User: What surface does the nanobody cover on this YncE family protein from Bacillus?
Target sequence: MGAVPYSIVITPNGNFAYVANQQSSNVYVINTQTNAVIKIIPVGLLPSGLDVSPDGQSVYVVNTNSNNISVIDTATNTVTATTSLS
Starting nanobody: QVQLVETGGGLVQAGGSLRLSCVASGGSRRIVAVGWFRQAPGKERDFVAGINLLRGSLYYQDSVKGRFTISRDNAKNTVYLQMNSLKPEDTAVYYCKAYAIPYDNPFDLTSVWGRGTLVTVSS

In silico complex, binder last:
């Protein structure tokens, strides 16, 4: 019954899931058709929240212990920007 | 076992409205997202609208923004697509797709399509 240690979003077209595990500094990309992890993307510390842009081009990762947001480009599955929360 | 039933399709005149329902049960799984897609004759299945059920985020194809609204009723395990100001180009079979995971393992993702419901918009 403990706390859920991860966050997940599905891209608008349904093809990929992005999963953040709070105990790591990574986001996992899953192909929803095969359930395979296709990429592991380094992000900031304690990634605790995920959201996806309406056009599916960006995933935003809230890194609570780094106090910033990583912006992932879904075409490349790389972090293209990191923005301070303060 | 994830189970889906779409209802609400039919024939409607241009300018009219329909509400589609997707009743989705995850069984032992948590449904984390639902999308509505449509397929017109001779075309590929295209995204229409989606909802992230964990965060409440809503997504719309640009051509339906302002006309279609996705919503949910968690007590009924139902996601709705309210379609207003319908146009002949909205004619398609509409499908819902649900994404479900066990509560503690996001890597065991299952996704399921509904069987579809036909929407015909006459001019």
């Amino acid at each position: 019954m403990g706390a859920v240690p991860y966050s997940i979003v599905i891209t608008p077209n349904g093809n990929f899931a992005y999963v953040a595990n709070q105990q790591s500094s990574n986001v996992y990309v899953i192909n929803t058709q095969t359930n395979a992890v296709i990429k592991i993307i380094p992000v900031g510390l304690l990634p605790s929240g995920l959201d996806v842009s309406p056009d599916g081009q960006s995933v935003y990762v809230v890194n609570t212990n780094s106090n910033n947001i990583s912006v992932i480009d879904t075409a490349t599955n790389t972090v293209t920007a990191t923005t301070s929360l303060s | 076992q994830v189970q889906l039933v779409e209802t609400g399709g039919g024939l409607v005149q241009a300018g009219g409205s329909l509400r589609l329902s997707c009743v989705a049960s995850g069984g032992s799984r948590r449904i984390v997202a639902v999308g509505w897609f449509r397929q017109a004759p001779g075309k590929e299945r295209d995204f229409v609208a989606g909802i992230n059920l964990l965060r409440g985020s809503l997504y719309y194809q640009d051509s339906v923004k302002g006309r279609f609204t996705i919503s949910r009723d968690n007590a009924k395990n139902t996601v709705y697509l309210q379609m207003n100001s319908l146009k002949p180009e909205d004619t398609a079979v509409y499908y819902c797709k649900a994404y479900a995971i066990p509560y503690d393992n996001p890597f065991d993702l299952t996704s399921v399509w509904g069987r579809g419901t036909l929407v015909t918009v006459s001019s």

Expert: It covers several beta strands and their connecting loops. CDR3 lies over hydrophobic target residues including Y6, I10, V19 and I30, while CDR2 meets the stretch from L50 to P54. Numbering is sequential along each chain, with no antibody scheme. All structures and binding effects here come from computation, and none is a laboratory measurement.

User: Binder F107 rests against target Y28, I30 and V37. Binder L109 touches target T32 and makes a backbone hydrogen bond to N35. What does F107->Y + L109->A do?

Expert: Computed binding goes down sharply, and the variant has no reliable pose. Burying a hydroxyl in a hydrophobic patch could be costly, as could trimming the leucine.

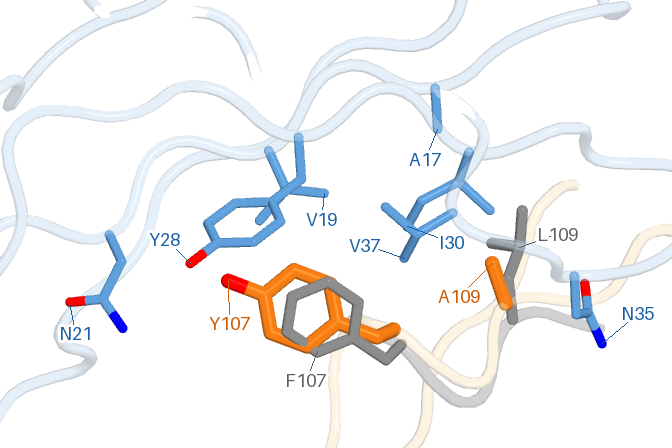
F107->Y + L109->A laid onto the earlier pose near target Y28, I30, N35 and V37, with old side chains gray, new ones orange and target residues blue. Only one of the repeated predictions is pictured each time, with dashes for its possible hydrogen bonds; the text follows the consensus of the predictions, so the two can differ.

User: Binder R55 hydrogen-bonds to the backbone of target L50. How about R55->Y + L109->T?

Expert: This is expected to be a weaker binder. Its placement is uncertain, but tyrosine may not reproduce arginine's bond, and threonine offers less nonpolar surface to target T32.

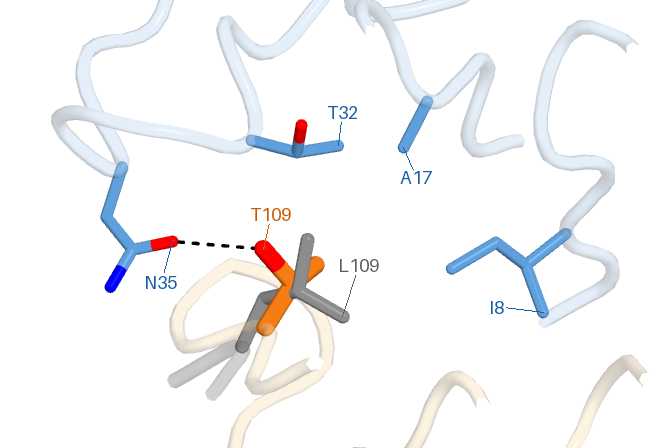
L109->T beside target A17, T32 and N35.

User: And F107->T + L109->R, at the CDR3 positions facing target I30 and T32?

Expert: The predicted effect is strongly negative, with no dependable pose. Replacing two hydrophobic side chains with a small polar one and a charged one probably strips away packing.

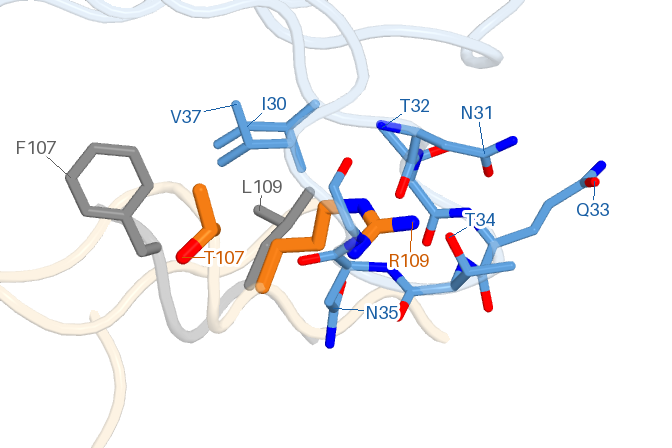
F107->T + L109->R laid onto the earlier pose near target I30, T32, N35 and V37.

User: Binder S57 hydrogen-bonds to target D51. Binder Y99 lies against target I10, G14 and T32, bonding to the G14 backbone. What about S57->K + Y99->E?

Expert: The pair is predicted to be very damaging, and the binder cannot be placed with confidence. Lysine could in principle pair with target D51, but glutamate trades a well-packed ring for a charge beside target I10, a plausible penalty.

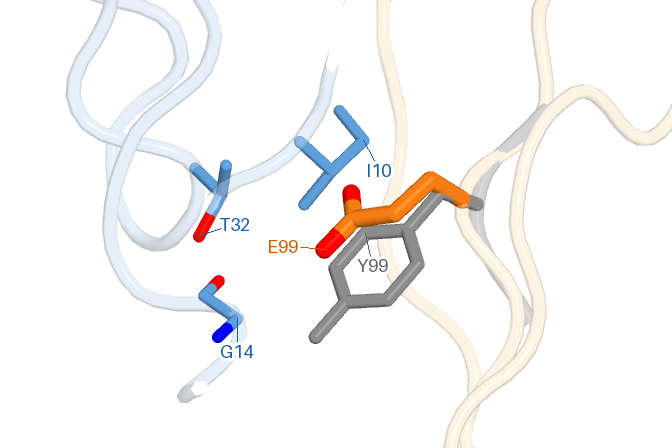
Y99->E laid onto the earlier pose beside target I10, G14 and T32.

User: What about S57->Y + D104->N? The serine has that bond to target D51, while the aspartate only grazes target Y6.

Expert: Computed binding goes down. The pose is too uncertain to explain why, though tyrosine may be too long to keep serine's bond.

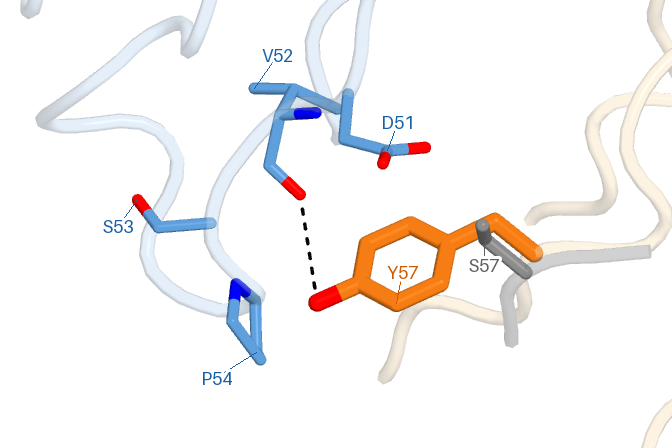
S57->Y beside target D51, V52, S53 and P54.

User: Binder I101 sits against target Y6 and I8, and the backbone of binder Y103 bonds to Y6. How does I101->L + Y103->W fare?

Expert: It is computed to be unfavorable, with no trustworthy pose. Both substitutions are chemically conservative, so altered branching or added bulk may be the difficulty.

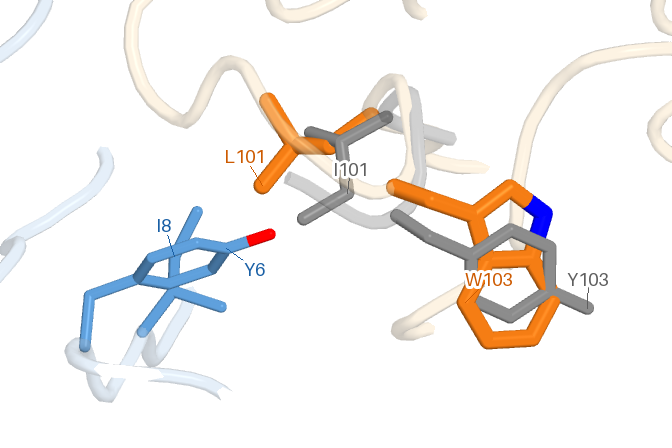
I101->L + Y103->W laid onto the earlier pose near target Y6 and I8.

User: And S57->N + L109->K, changing the partners of target D51 and T32?

Expert: Expect a much weaker binder, again without a settled pose. Asparagine may misplace the hydrogen bond, and lysine brings charge where leucine supplies nonpolar contact.

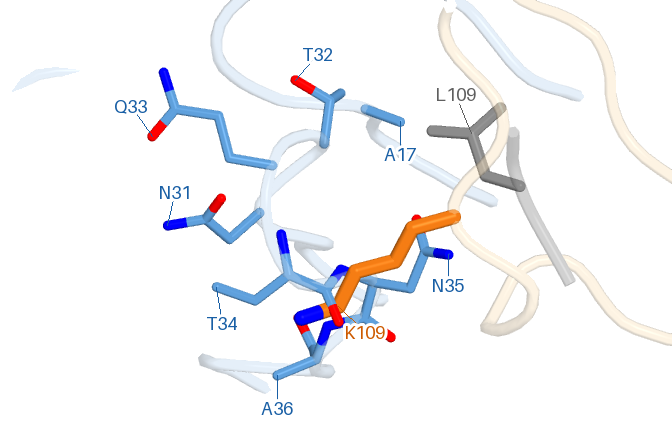
L109->K laid onto the earlier pose near target A17, T32 and N35.

User: Binder L54 only brushes target I8, as binder D104 does target Y6. What happens with L54->Q + D104->Q?

Expert: The pair is predicted to be tolerated, with no real change, so the starting design remains the current lead. Binder Q54 bonds to the backbone of target Y6 and I8, while Q104 stays marginal. Binder N52 gains contact with target V9, and binder I101 loses target I8. These shifts may cancel.

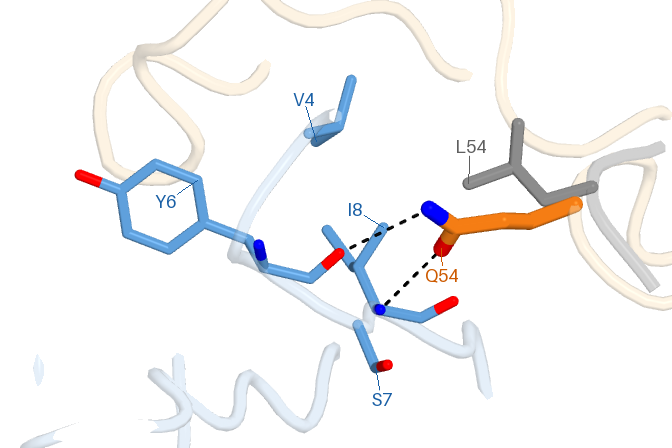
L54->Q beside target V4, Y6, S7 and I8.

User: Binder P102 hardly reaches target Y6, whereas binder P106 nestles against Y6 and V19. What about P102->F + P106->K?

Expert: Computed binding goes down steeply, and no reliable pose emerges. Losing both prolines may loosen CDR3, and lysine seems a poor match for that hydrophobic spot.

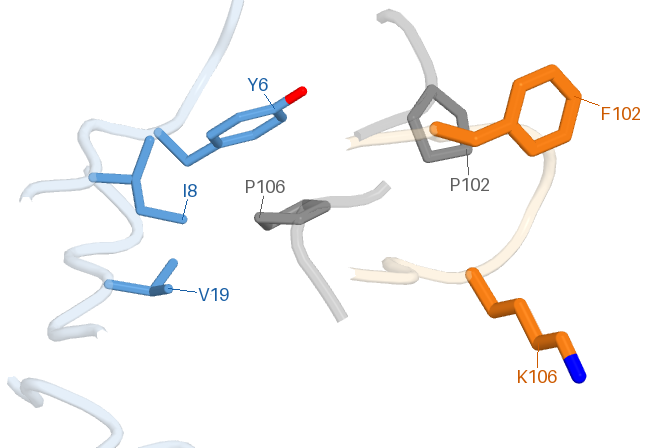
P102->F + P106->K laid onto the earlier pose near target Y6, I8 and V19.

User: Binder V32 contacts target I8, and binder F107 covers target Y28, I30 and V37. What does V32->F + F107->W give?

Expert: The predicted effect is negative. The pose is doubtful, but both replacements are larger, so crowding is a possibility.

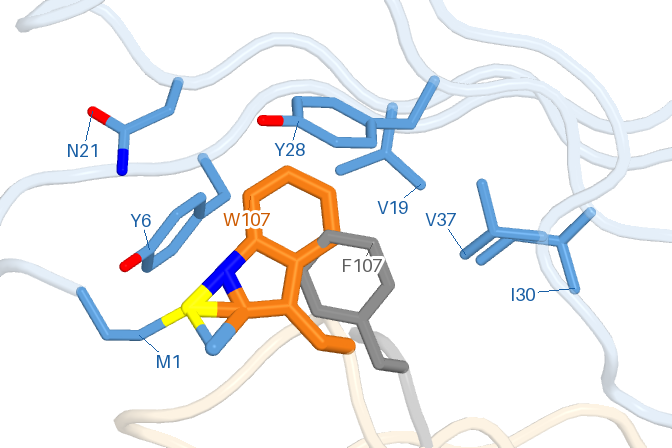
F107->W beside target V19, Y28, I30 and V37.

User: What about L54->Y + I101->V? The leucine skims target I8, and the isoleucine touches both Y6 and I8.

Expert: Computed binding goes up, and this variant becomes the current lead. Binder Y54 has no lasting target contact, and V101 keeps only target Y6. Binder N52 picks up target V9, while binder R55 loses its bond to target L50. These contacts do not explain the gain.

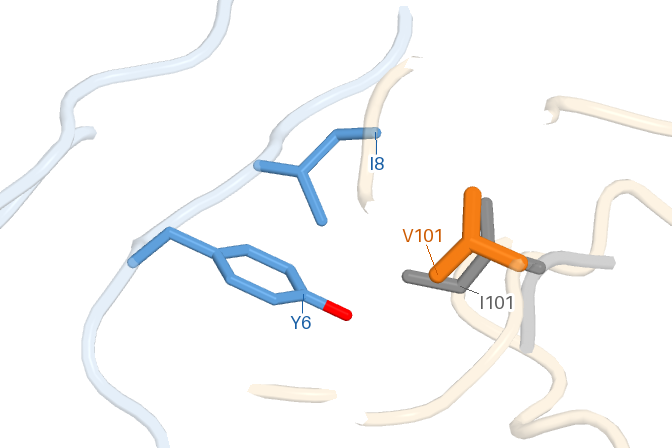
I101->V beside target Y6 and I8.

User: Binder N52 now touches target V9 and bonds to the I10 backbone. Binder Y59 lies on target P12, V52 and P54, bonding to the V52 backbone. How about N52->S + Y59->F?

Expert: This is computed to be highly unfavorable, and the pose becomes unreliable. Phenylalanine lacks tyrosine's hydroxyl and serine is shorter than asparagine, so both bonds may be lost.

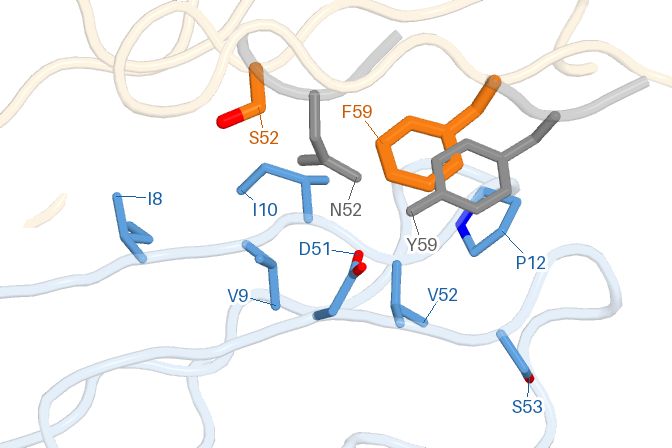
N52->S + Y59->F near target V9, I10, P12 and V52.

User: Binder Y54 has no consistent partner, while binder Y103 touches target M1 and bonds through its backbone to Y6. What does Y54->D + Y103->D do?

Expert: It is predicted to be advantageous, and both aspartates carry forward into the current lead. Binder D54 just reaches target I8. Binder D103 gives up target M1 but keeps the Y6 bond, which needs no particular side chain. Both rings seem dispensable, though the contacts leave the improvement unexplained.

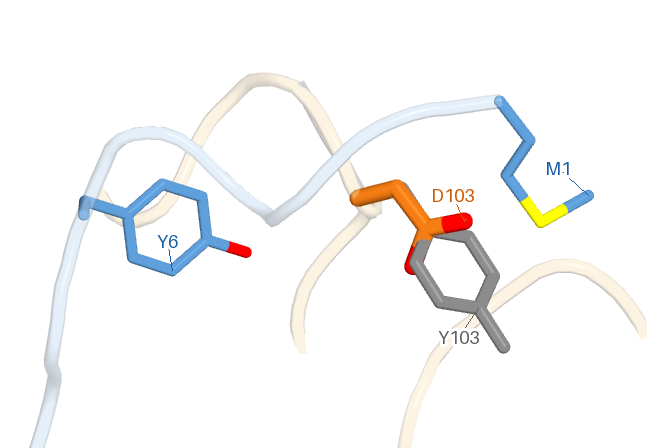
Y103->D beside target M1 and Y6.

User: And D54->L + T110->I, where the aspartate grazes target I8 and the threonine has no stable contact?

Expert: The variant is expected to be a weaker binder. Neither new side chain finds additional packing. Binder R30 gains target V4, but binder D103 loses its bond to target Y6. The added hydrophobic surface apparently buys nothing.

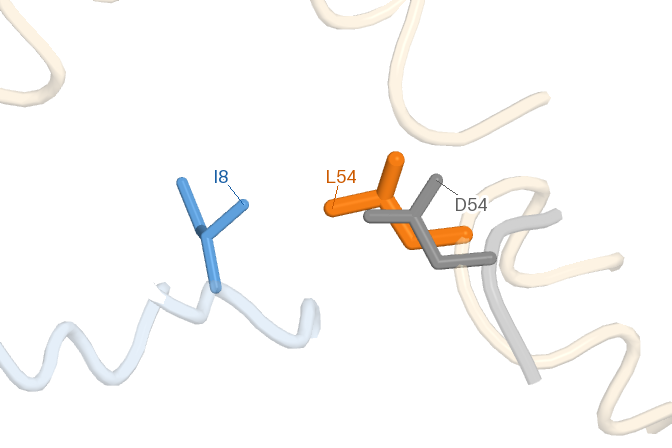
D54->L beside target I8.

User: Binder Y59 spans target P12 and V52 through P54, and binder L109 still meets target T32 and N35. What about Y59->K + L109->F?

Expert: Computed binding goes down. Binder K59 retains only target P54, losing the bond to V52. Binder F109 keeps the N35 bond and trades target T32 for I10, A17 and I30, while binder R30 reaches target V4. The new packing probably cannot make up for the missing tyrosine.

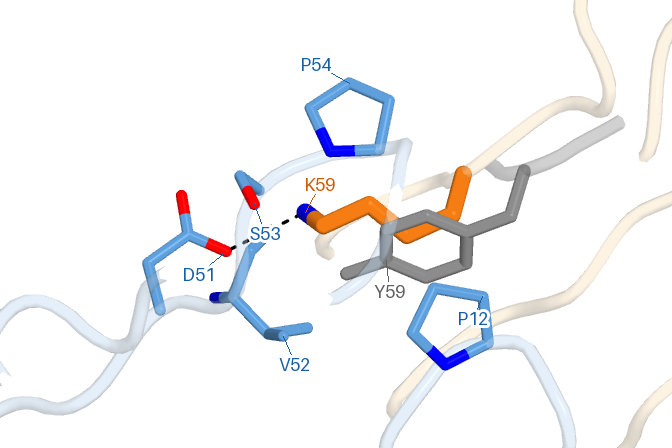
Y59->K beside target P12, V52, S53 and P54.

User: Binder A33 touches target I10, and binder S111 is barely in reach of target T32. How does A33->Y + S111->N fare?

Expert: The predicted effect is strongly positive, making this the current lead. Binder Y33 covers target I10 and P12 and hydrogen-bonds to the P12 backbone. Binder N111 bonds to the backbone of target T32. Binder N52 loses its hold on target V9 and I10. Both longer side chains seem to reach backbone groups their predecessors cannot, so the credit cannot be divided.

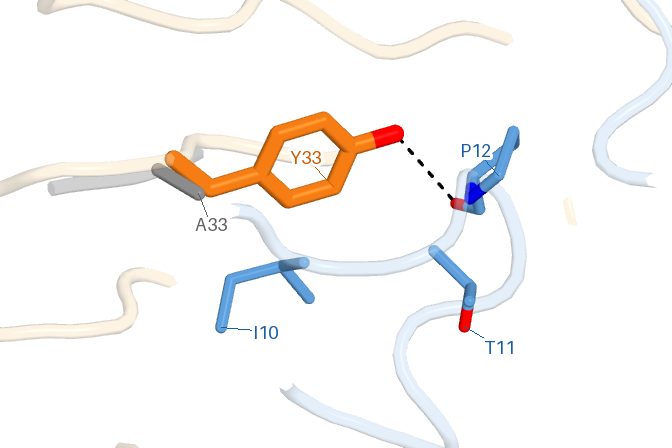
A33->Y beside target I10, T11 and P12.

User: Binder R55 now forms a salt bridge with target D51 and again bonds to the L50 backbone. Binder D103 touches target V4 and bonds to Y6. What about R55->S + D103->Y?

Expert: Computed binding is about unchanged, so the current lead stays. Binder S55 scarcely reaches target D51. Binder Y103 keeps the aspartate's contacts and adds a bond to the target A3 backbone, while binder L109 gains target I10. Those additions may offset the lost salt bridge.

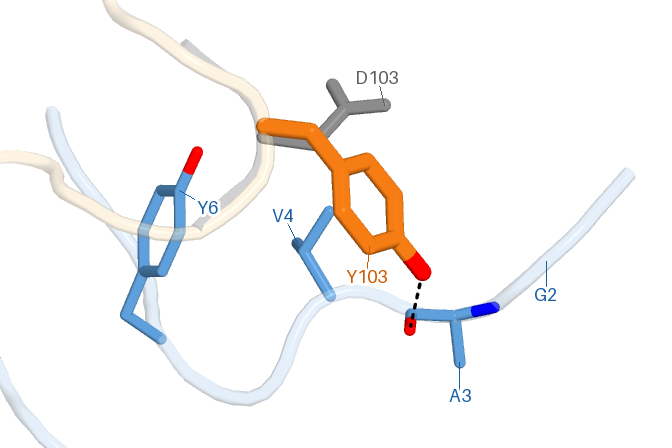
D103->Y beside target G2, A3, V4 and Y6.

User: Binder Y59 still bonds to the target V52 backbone amid its packing, and binder L109 rests on target T32. What does Y59->F + L109->T do?

Expert: It is predicted to be severely damaging. Binder F59 keeps target P12, V52 and P54 but loses S53 and the hydrogen bond. Binder T109 leaves target T32 and adds contact with N35. Small gains nearby, such as binder Y33 reaching target G14, apparently fail to compensate for the missing hydroxyl, the missing leucine, or both.

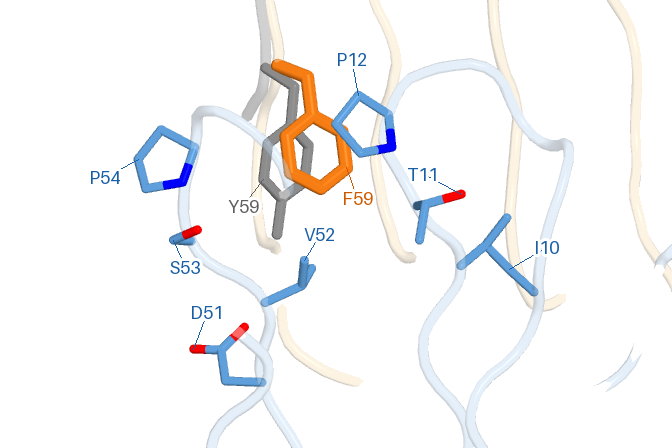
Y59->F beside target P12, V52, S53 and P54.

User: Which design is best overall?

Expert: The one carrying A33->Y + L54->D + I101->V + Y103->D + S111->N. It is expected to be a much stronger binder than the start, and its interface is modelled with confidence.
Final sequence: QVQLVETGGGLVQAGGSLRLSCVASGGSRRIVYVGWFRQAPGKERDFVAGINLDRGSLYYQDSVKGRFTISRDNAKNTVYLQMNSLKPEDTAVYYCKAYAVPDDNPFDLTNVWGRGTLVTVSS

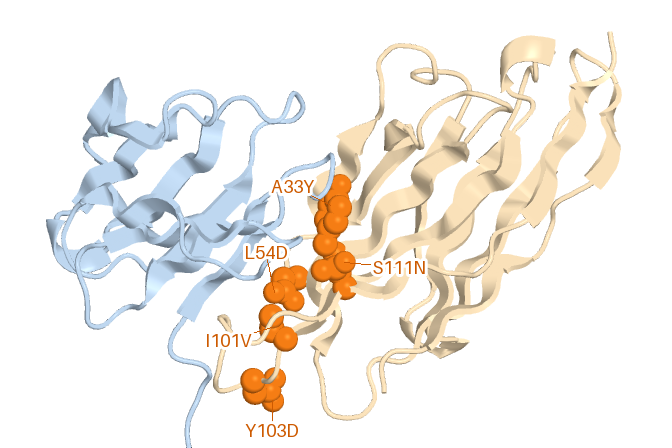
The whole final complex, with the target pale blue, the binder pale orange and side chains that differ from the start as orange spheres.

User: So what does this target want from a binder?

Expert: The predictions favor hydrophobic cover combined with hydrogen bonds to the target's backbone. Binder tyrosines at 33, 59 and 99 provide both, packing around target I10 and P12 and bonding to P12, V52 and G14, respectively. Asparagine at binder 111 adds a bond to target T32.

They also favor keeping binder P106 on target Y6 and V19, binder F107 on target Y28, I30 and V37, and binder L109 on target T32. Small binder S57 suits target D51, and framework F37 and F47 cover target N13. Binder positions 54 and 103 are more flexible, and both accept aspartate.

The changes to avoid are charges at binder 99, 106 or 109, larger residues at 57, a different ring at 107, and loss of the hydroxyl at 59. Every variant changes a pair of residues, so these preferences for individual positions remain inferences.